Designing a minibinder against PaaI

The target was the bacterial aromatic compound degradation protein PaaI.

Target sequence: MTDKDLTAFIHERMPLCATLGMRAIKLAADEVVFTLDWAPGLCTSGGMIHGGTVMALADAAGGAAAFANLPEGASGTSTIESKTNFLGAVREGTVSARAKPLHVGGSTIVIETELRNDAGKLIAKVTQTQTVLRPRT

Starting binder sequence: SRDEEALEELDFAVAYAQRQLIAGPKERLESGARQAKRVLRRMAEEYGWDEDGDEEVPLRGSRIRRQMQRLFFRLKQLFRRLERAIARLDQ

The two are predicted to dock like this:
């Protein structure tokens, strides 16, 4: 699968990803990688990528990682909690979000996402908890 | 409603099948195929749609019913793609 094919998939399933210009680089069960380029519309008045933009990128990557780990019989995921530590500013270039499962259970999936700038500097770290949804019986 | 629940089931099954085709190992492709077939069979039983036919289901009824029919057809196509992908790995 090419990056273009992966990006089309996430844009279809998560329209916000298209709105904000996210690209999908990797969509494996053990790791999801999304990127987002700096743009003036994504920034604070001070020209750094807005914290809300960083959170949206991490949420999309983490949601995709949780989805990739759903067991047979699941009907979806729902985010219960997300915590972001902001560790650096991004004023140009590309942010990568690399999401990995910390825990994959039958009812709960926990994802940890590291966000880095082009130099590889950790600019944010996100931990999110997803519940596994199942059809009612 | 019954139709809303069925629509959600179809939409999830489509997404699940698509994801497995993108980057699923054989085990995940097989899981996707089982999920797709299970949903197709359930909808065929509940709504009388042809789970095995190659023709697009006629788009009739309410907006929600027409959307369900579109997803049902899409799911049939994804199921066939999953089966082909699995067969290629069994060579």

All structures and binding effects described here were computed, and none was measured.

Step 1. In the variant with Q to D at position 18, A to Y at position 23 and R to H at position 74, the binder's predicted hold on the target was far weaker. In the starting design, binder Q18 lay against target F9, binder A23 grazed target L27, and binder R74 formed a salt bridge with target E12, close to the like-charged target R13. The variant could not be placed reliably, so no single edit could be blamed. The starting design remained the current lead.

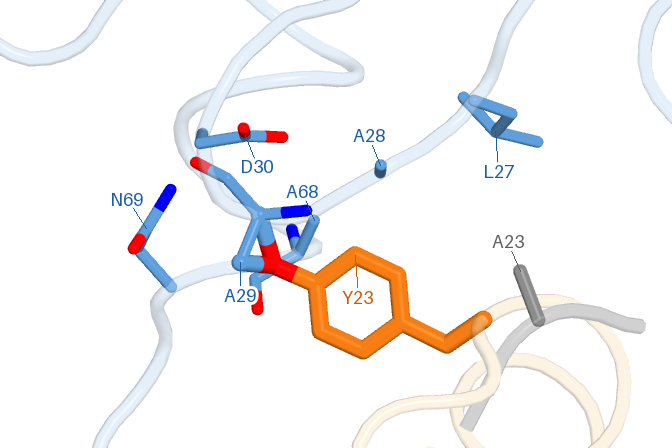
A to Y at binder position 23 near target L27, A28, A29 and A68, with the old side chain gray, the new one orange and target residues blue. Throughout, dashed lines are the polar contacts of just the one model drawn; the discussion ignores those that don't recur across predictions.

Step 2. With A to I at position 23 alone, the modelled interaction was weakened. Alanine here, in the binder's first helix, had only brushed target L27. The bulkier isoleucine may have been hard to accommodate in this setting, but there was no trustworthy pose to check. The edit was dropped.

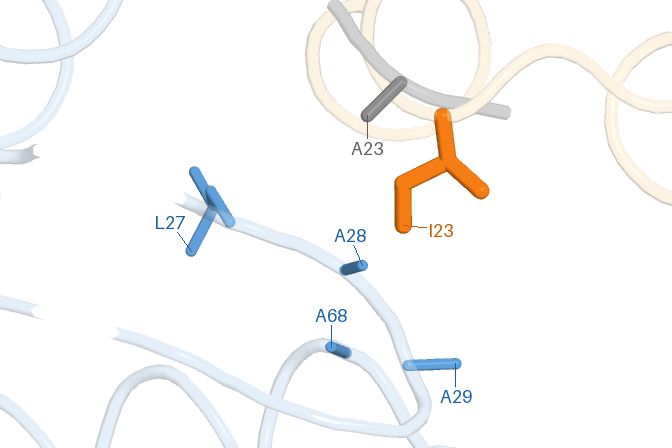
A to I at binder position 23, with target L27, A28, A29 and A68.

Step 3. Introducing I to V at position 22 gave much looser predicted binding. Binder I22 had nestled among target M1, L6 and F9, all hydrophobic. Valine is one carbon shorter and perhaps could not fill that patch, although the variant's placement was too uncertain to confirm this. Isoleucine stayed.

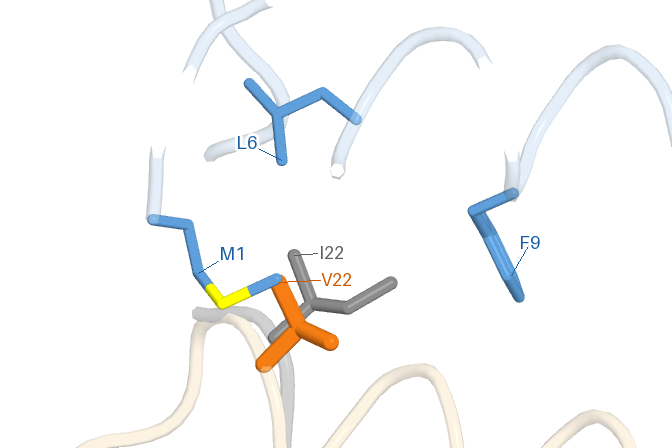
I to V at binder position 22, laid onto the earlier design's pose, with target M1, L6 and F9.

Step 4. For Q to R at position 18, R to S at position 28 and R to K at position 34, the predicted outcome was a large loss of affinity. Binder Q18 had touched target F9, binder R28 had hydrogen-bonded to the backbone of target A68 and L70, and binder R34 had paired with target E72. No dependable pose emerged to separate the effects, and all three edits were discarded.

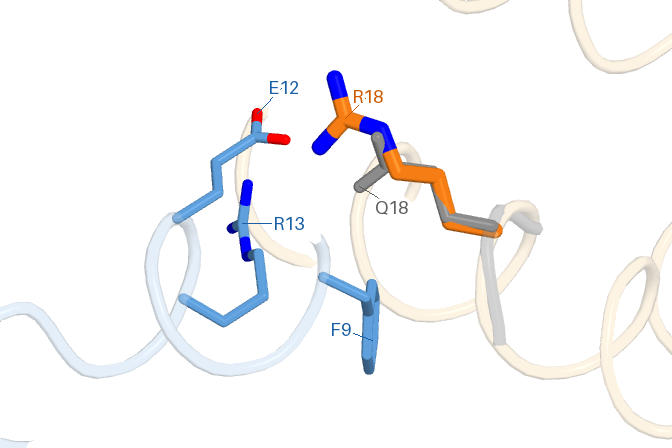
Q to R at binder position 18, laid onto the earlier design's pose, with target F9, E12 and R13.

Step 5. R to F at position 19 yielded a binder predicted to be much tighter. The arginine, in the first helix, had hydrogen-bonded to the backbone of target L27 and leaned on target F67 and A68. Phenylalanine gave up that bond but kept F67 and A68 and added nonpolar contact with target F9, L27 and A64. Such greasy surroundings probably suited an aromatic ring better than a charge, which is costly to withdraw from water. Binder Y16 also gained contact with target L70, and binder A23 with target A28. This variant became the current lead.

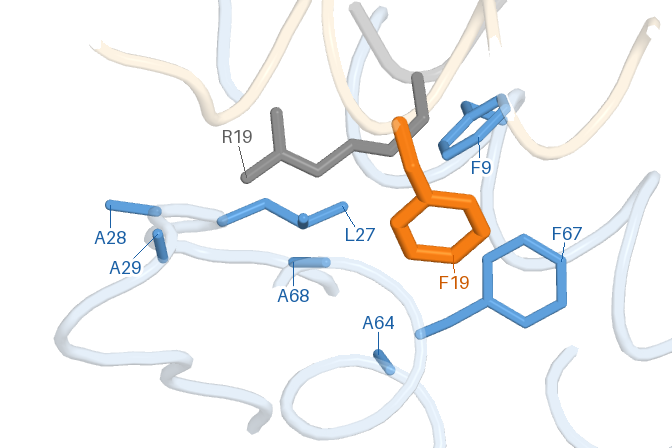
R to F at binder position 19, with target F9, L27, A64, F67 and A68.

Step 6. In the variant with R to V at position 28, the computed hold on the target was far weaker. From the second helix, binder R28 had rested against target N69 and hydrogen-bonded to the backbone of target L70. Valine, short and without a side-chain donor, made no lasting contact, and a backbone hydrogen bond between binder A23 and target A29 also disappeared. Reaching the target backbone seemed to matter here, and the edit was not kept.

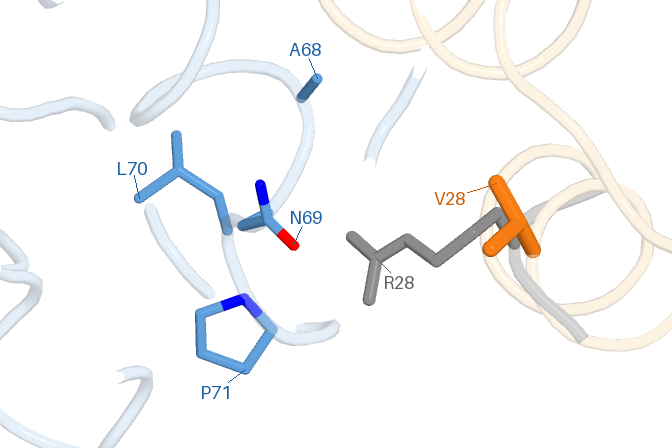
R to V at binder position 28, with target A68, N69, L70 and P71.

Step 7. With D to S at position 11, the predicted interaction was greatly weakened. Binder D11, in the first helix, had formed a salt bridge with target R13, whereas the shorter, neutral serine found no steady partner. Since this edit stood alone, it suggested that the charge pair was an important anchor. Aspartate was retained.

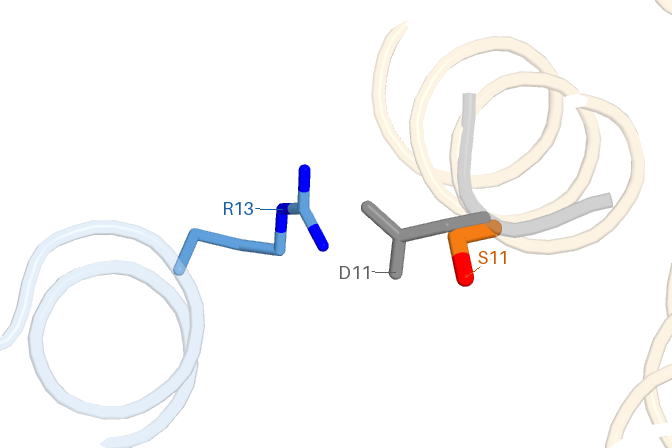
D to S at binder position 11, with target R13.

Step 8. Introducing A to Q at position 15, F to I at position 19 and Q to E at position 20 gave looser predicted binding. Binder Q15 kept alanine's contact with target F67 and added a hydrogen bond to target R13. Binder I19 no longer reached target A64, and position 20 stayed marginal. Losing the ring may have outweighed the new bond, but the edits were not separated. The current lead stood.

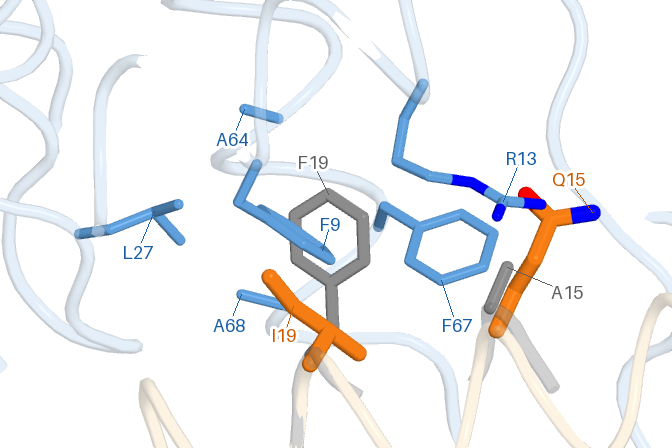
F to I at binder position 19 and A to Q at position 15, with target F9, R13, L27, A64, F67 and A68.

Step 9. For Y to M at position 16, F to I at position 19 and A to R at position 23, the predicted outcome was a loss of affinity. Binder M16 touched target F67 and L70 but lacked tyrosine's hydrogen bond to the L70 backbone. Binder I19 missed target L27 and A64, and binder R23 lost alanine's contacts with target L27, A28 and A29. Binder R28 also let go of target N69 and L70. New contacts elsewhere, including binder S31 with target E72, apparently did not compensate, and the set was rejected.

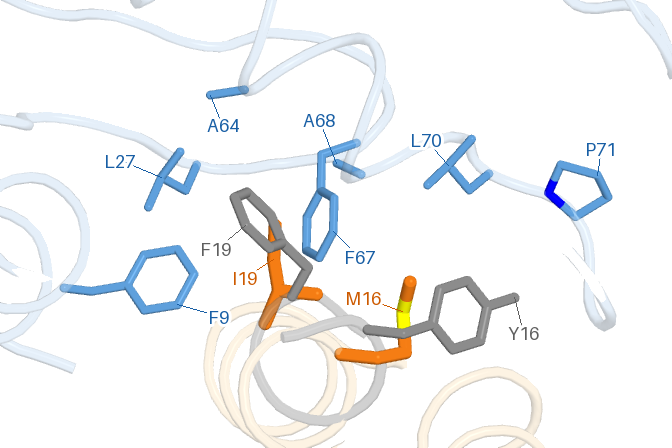
F to I at binder position 19 and Y to M at position 16, with target F9, L27, A64, F67, L70 and other nearby residues.

Step 10. A to I at position 23, applied to the current lead, yielded a binder predicted to be tighter. The position traded its contacts with target L27, A28 and A29 for hydrophobic contact with target A68, while binder Y16 released target L70. This exchange did not obviously explain the gain. The same edit had hurt in step 2, when binder position 19 was still arginine, so its value appeared to depend on having F19 one helical turn away. The variant became the current lead.

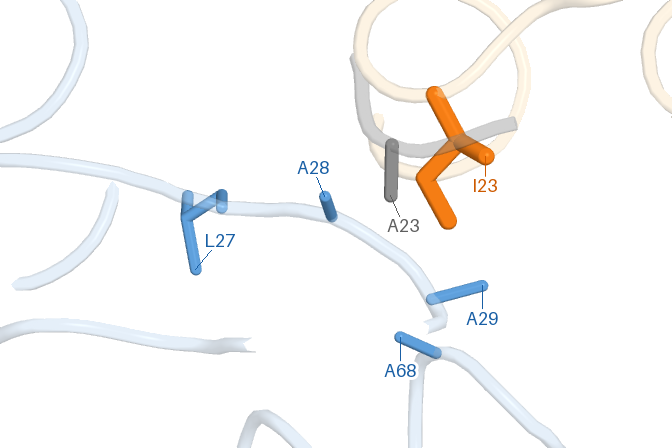
A to I at binder position 23, with target L27, A28, A29 and A68.

Step 11. In the variant with R to P at position 63, the predicted hold on the target was essentially unchanged. Neither residue, in the binder's third helix, engaged the target. Proline usually strains a helix, so this result said little about the binder's stability. The edit was not carried forward.

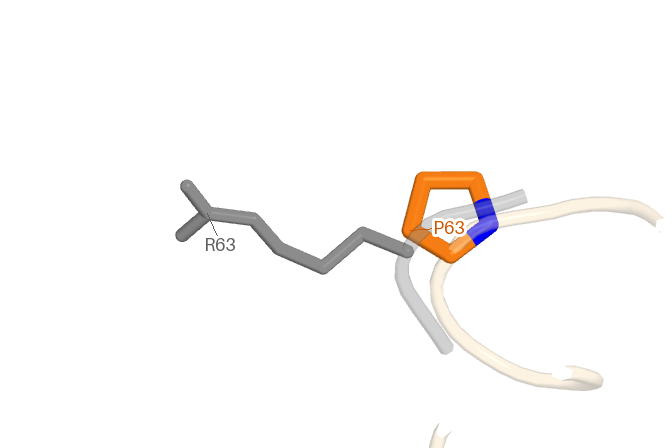
R to P at binder position 63, with no target residue close enough to draw.

Step 12. With I to L at position 22, the modelled interaction was weakened. Binder I22 had touched target M1, L6, F9 and L27, but leucine kept only M1 and F9. Neighbouring contacts shifted too, and binder F19 lost target A64. Together with step 3, this suggested that the patch needed both the length and the branching of isoleucine, which stayed.

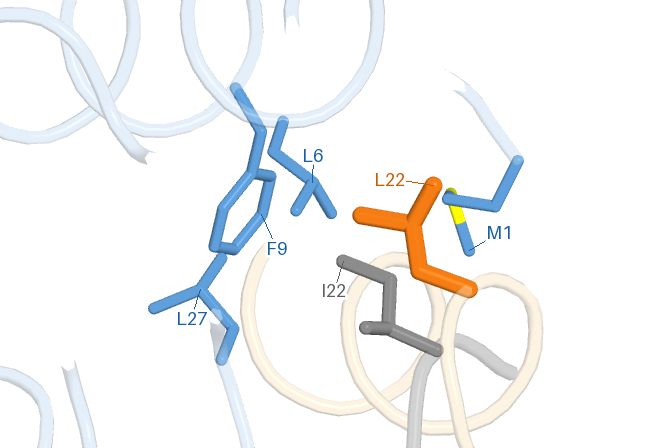
I to L at binder position 22, with target M1, L6, F9 and L27.

Step 13. Introducing A to Q at position 15 by itself gave looser predicted binding. Both residues lay against target F67, so the contacts did not explain the loss. Possibly a long polar side chain was awkward beside that ring. Alanine was kept.

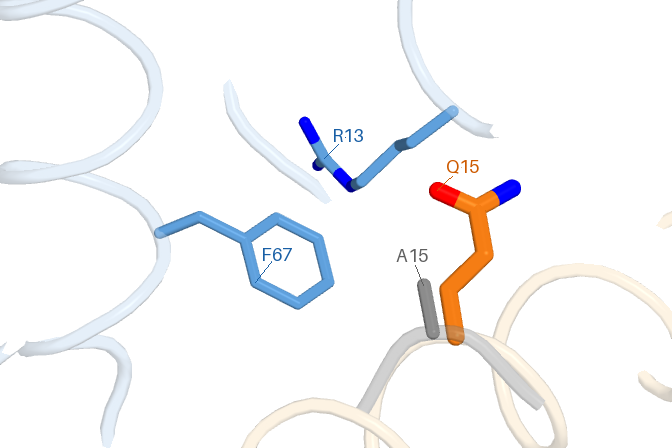
A to Q at binder position 15, with target R13 and F67.

Step 14. For F to L at position 12, Y to R at position 16 and R to Y at position 28, the predicted outcome was a large loss of affinity. Binder F12 had spread across target F67, L70, A74, S75 and G76, whereas leucine touched only S75. Binder Y28 lay against target A29 and lacked arginine's hydrogen bond to the target A68 backbone. Binder R16 gained backbone hydrogen bonds to target L70, P71 and A74, which apparently could not make up the difference. Either loss could have contributed, and none of the edits was kept.

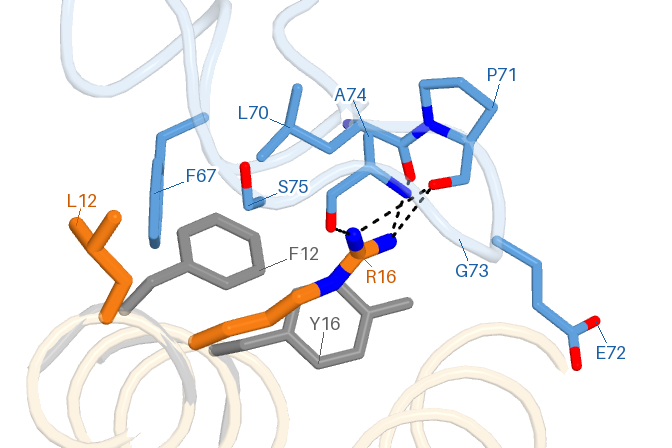
Y to R at binder position 16 and F to L at position 12, with target F67 and L70 through S75.

Step 15. P to E at position 25, R to K at position 28 and A to L at position 33 together yielded a binder predicted to be tighter. Binder K28, still long and positively charged, preserved the hydrogen bond to the target A68 backbone. Binder E25, in a loop, just grazed target A29, and position 33 stayed clear of the target. These small changes did not account for the gain or single out an edit. All three passed into the current lead.

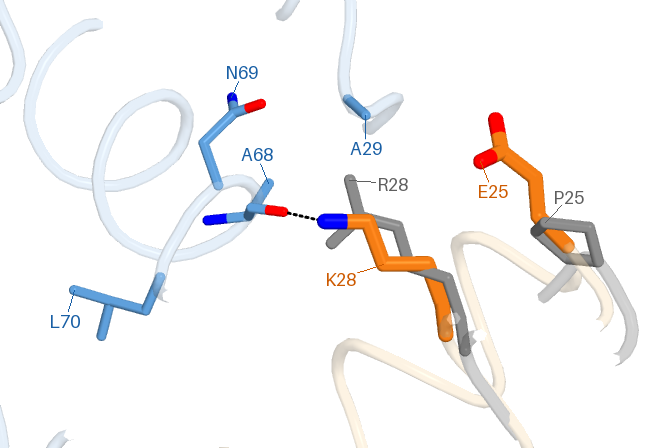
R to K at binder position 28 and P to E at position 25, with target A29, A68, N69 and L70.

Step 16. In the variant with V to Q at position 14, A to T at position 15 and R to H at position 38, the predicted hold on the target was about the same. Binder Q14 skimmed target E12 and R13, and binder T15 hydrogen-bonded to R13 while staying against target F67. The salt bridges from binder position 38 to target E72 and from binder R74 to target E12 were lost. Gains and losses may have cancelled, or those bridges may have mattered little. The current lead was unchanged.

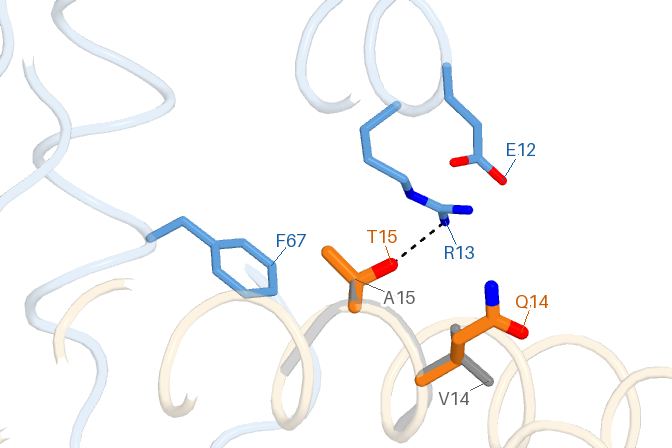
A to T at binder position 15 and V to Q at position 14, with target E12, R13 and F67.

Step 17. With L to F at position 29, the computed interaction was weakened. Neither residue, in the second helix, made steady contact with the target, yet binder I22 lost target L6, binder K28 its bond to target A68, and binder R34 its salt bridge with target E72. Binder Y16 gained contacts with target F67 and L70. The larger ring may have disturbed how the binder's helices sat together. Leucine stayed.

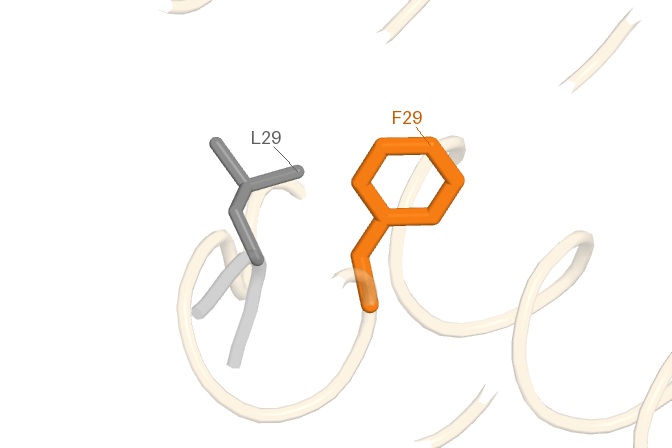
L to F at binder position 29, with no target residue close enough to draw.

Step 18. Introducing R to K at position 74 left predicted binding steady. From the third helix, lysine formed the same salt bridge with target E12 as arginine, suggesting that either positive side chain would serve. The edit was not adopted.

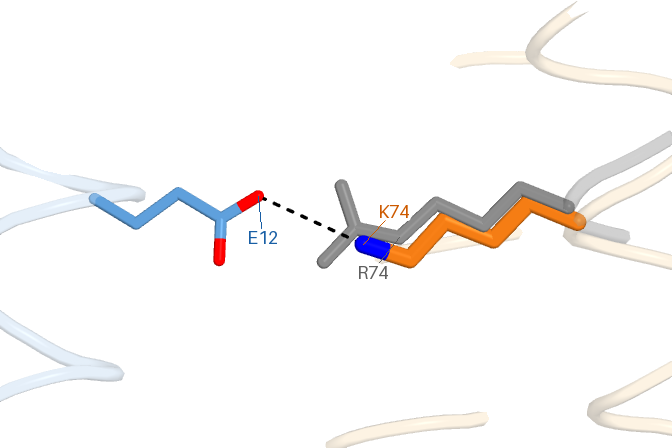
R to K at binder position 74, with target E12.

The best design overall came from step 15. It carried R to F at position 19, A to I at position 23, P to E at position 25, R to K at position 28 and A to L at position 33. It was predicted to bind far better than the starting design, with a confidently modelled interface.

Final binder sequence: SRDEEALEELDFAVAYAQFQLIIGEKEKLESGLRQAKRVLRRMAEEYGWDEDGDEEVPLRGSRIRRQMQRLFFRLKQLFRRLERAIARLDQ

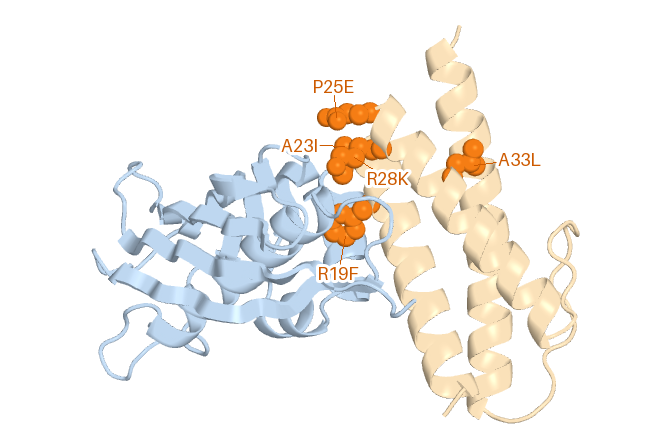
The whole final complex, with the target pale blue, the binder pale orange and side chains that differ from the start as orange spheres.

The predictions favored a first helix with a closely fitted hydrophobic face. The clearest preferences were phenylalanine at binder position 19, against target F9, A64, F67 and A68, and isoleucine at position 22, against target M1, L6, F9 and L27. Isoleucine at position 23 helped once F19 was present. Alanine suited position 15. Binder F12, across target F67 and the neighbouring loop and strand, and binder Q18, on target F9, also belonged to this face, though neither was edited alone.

Around that face, the predictions favored aspartate at binder position 11 for target R13, and a long donor, lysine or arginine, at position 28 for the backbone around target A68. Binder R34 and R38 paired with target E72 and binder R74 with target E12, although the bridges from positions 38 and 74 seemed less critical. The predictions argued against arginine at position 19, valine or leucine at 22, glutamine at 15, serine at 11 and valine at 28, and against phenylalanine at 29, even though that position lay off the target's surface.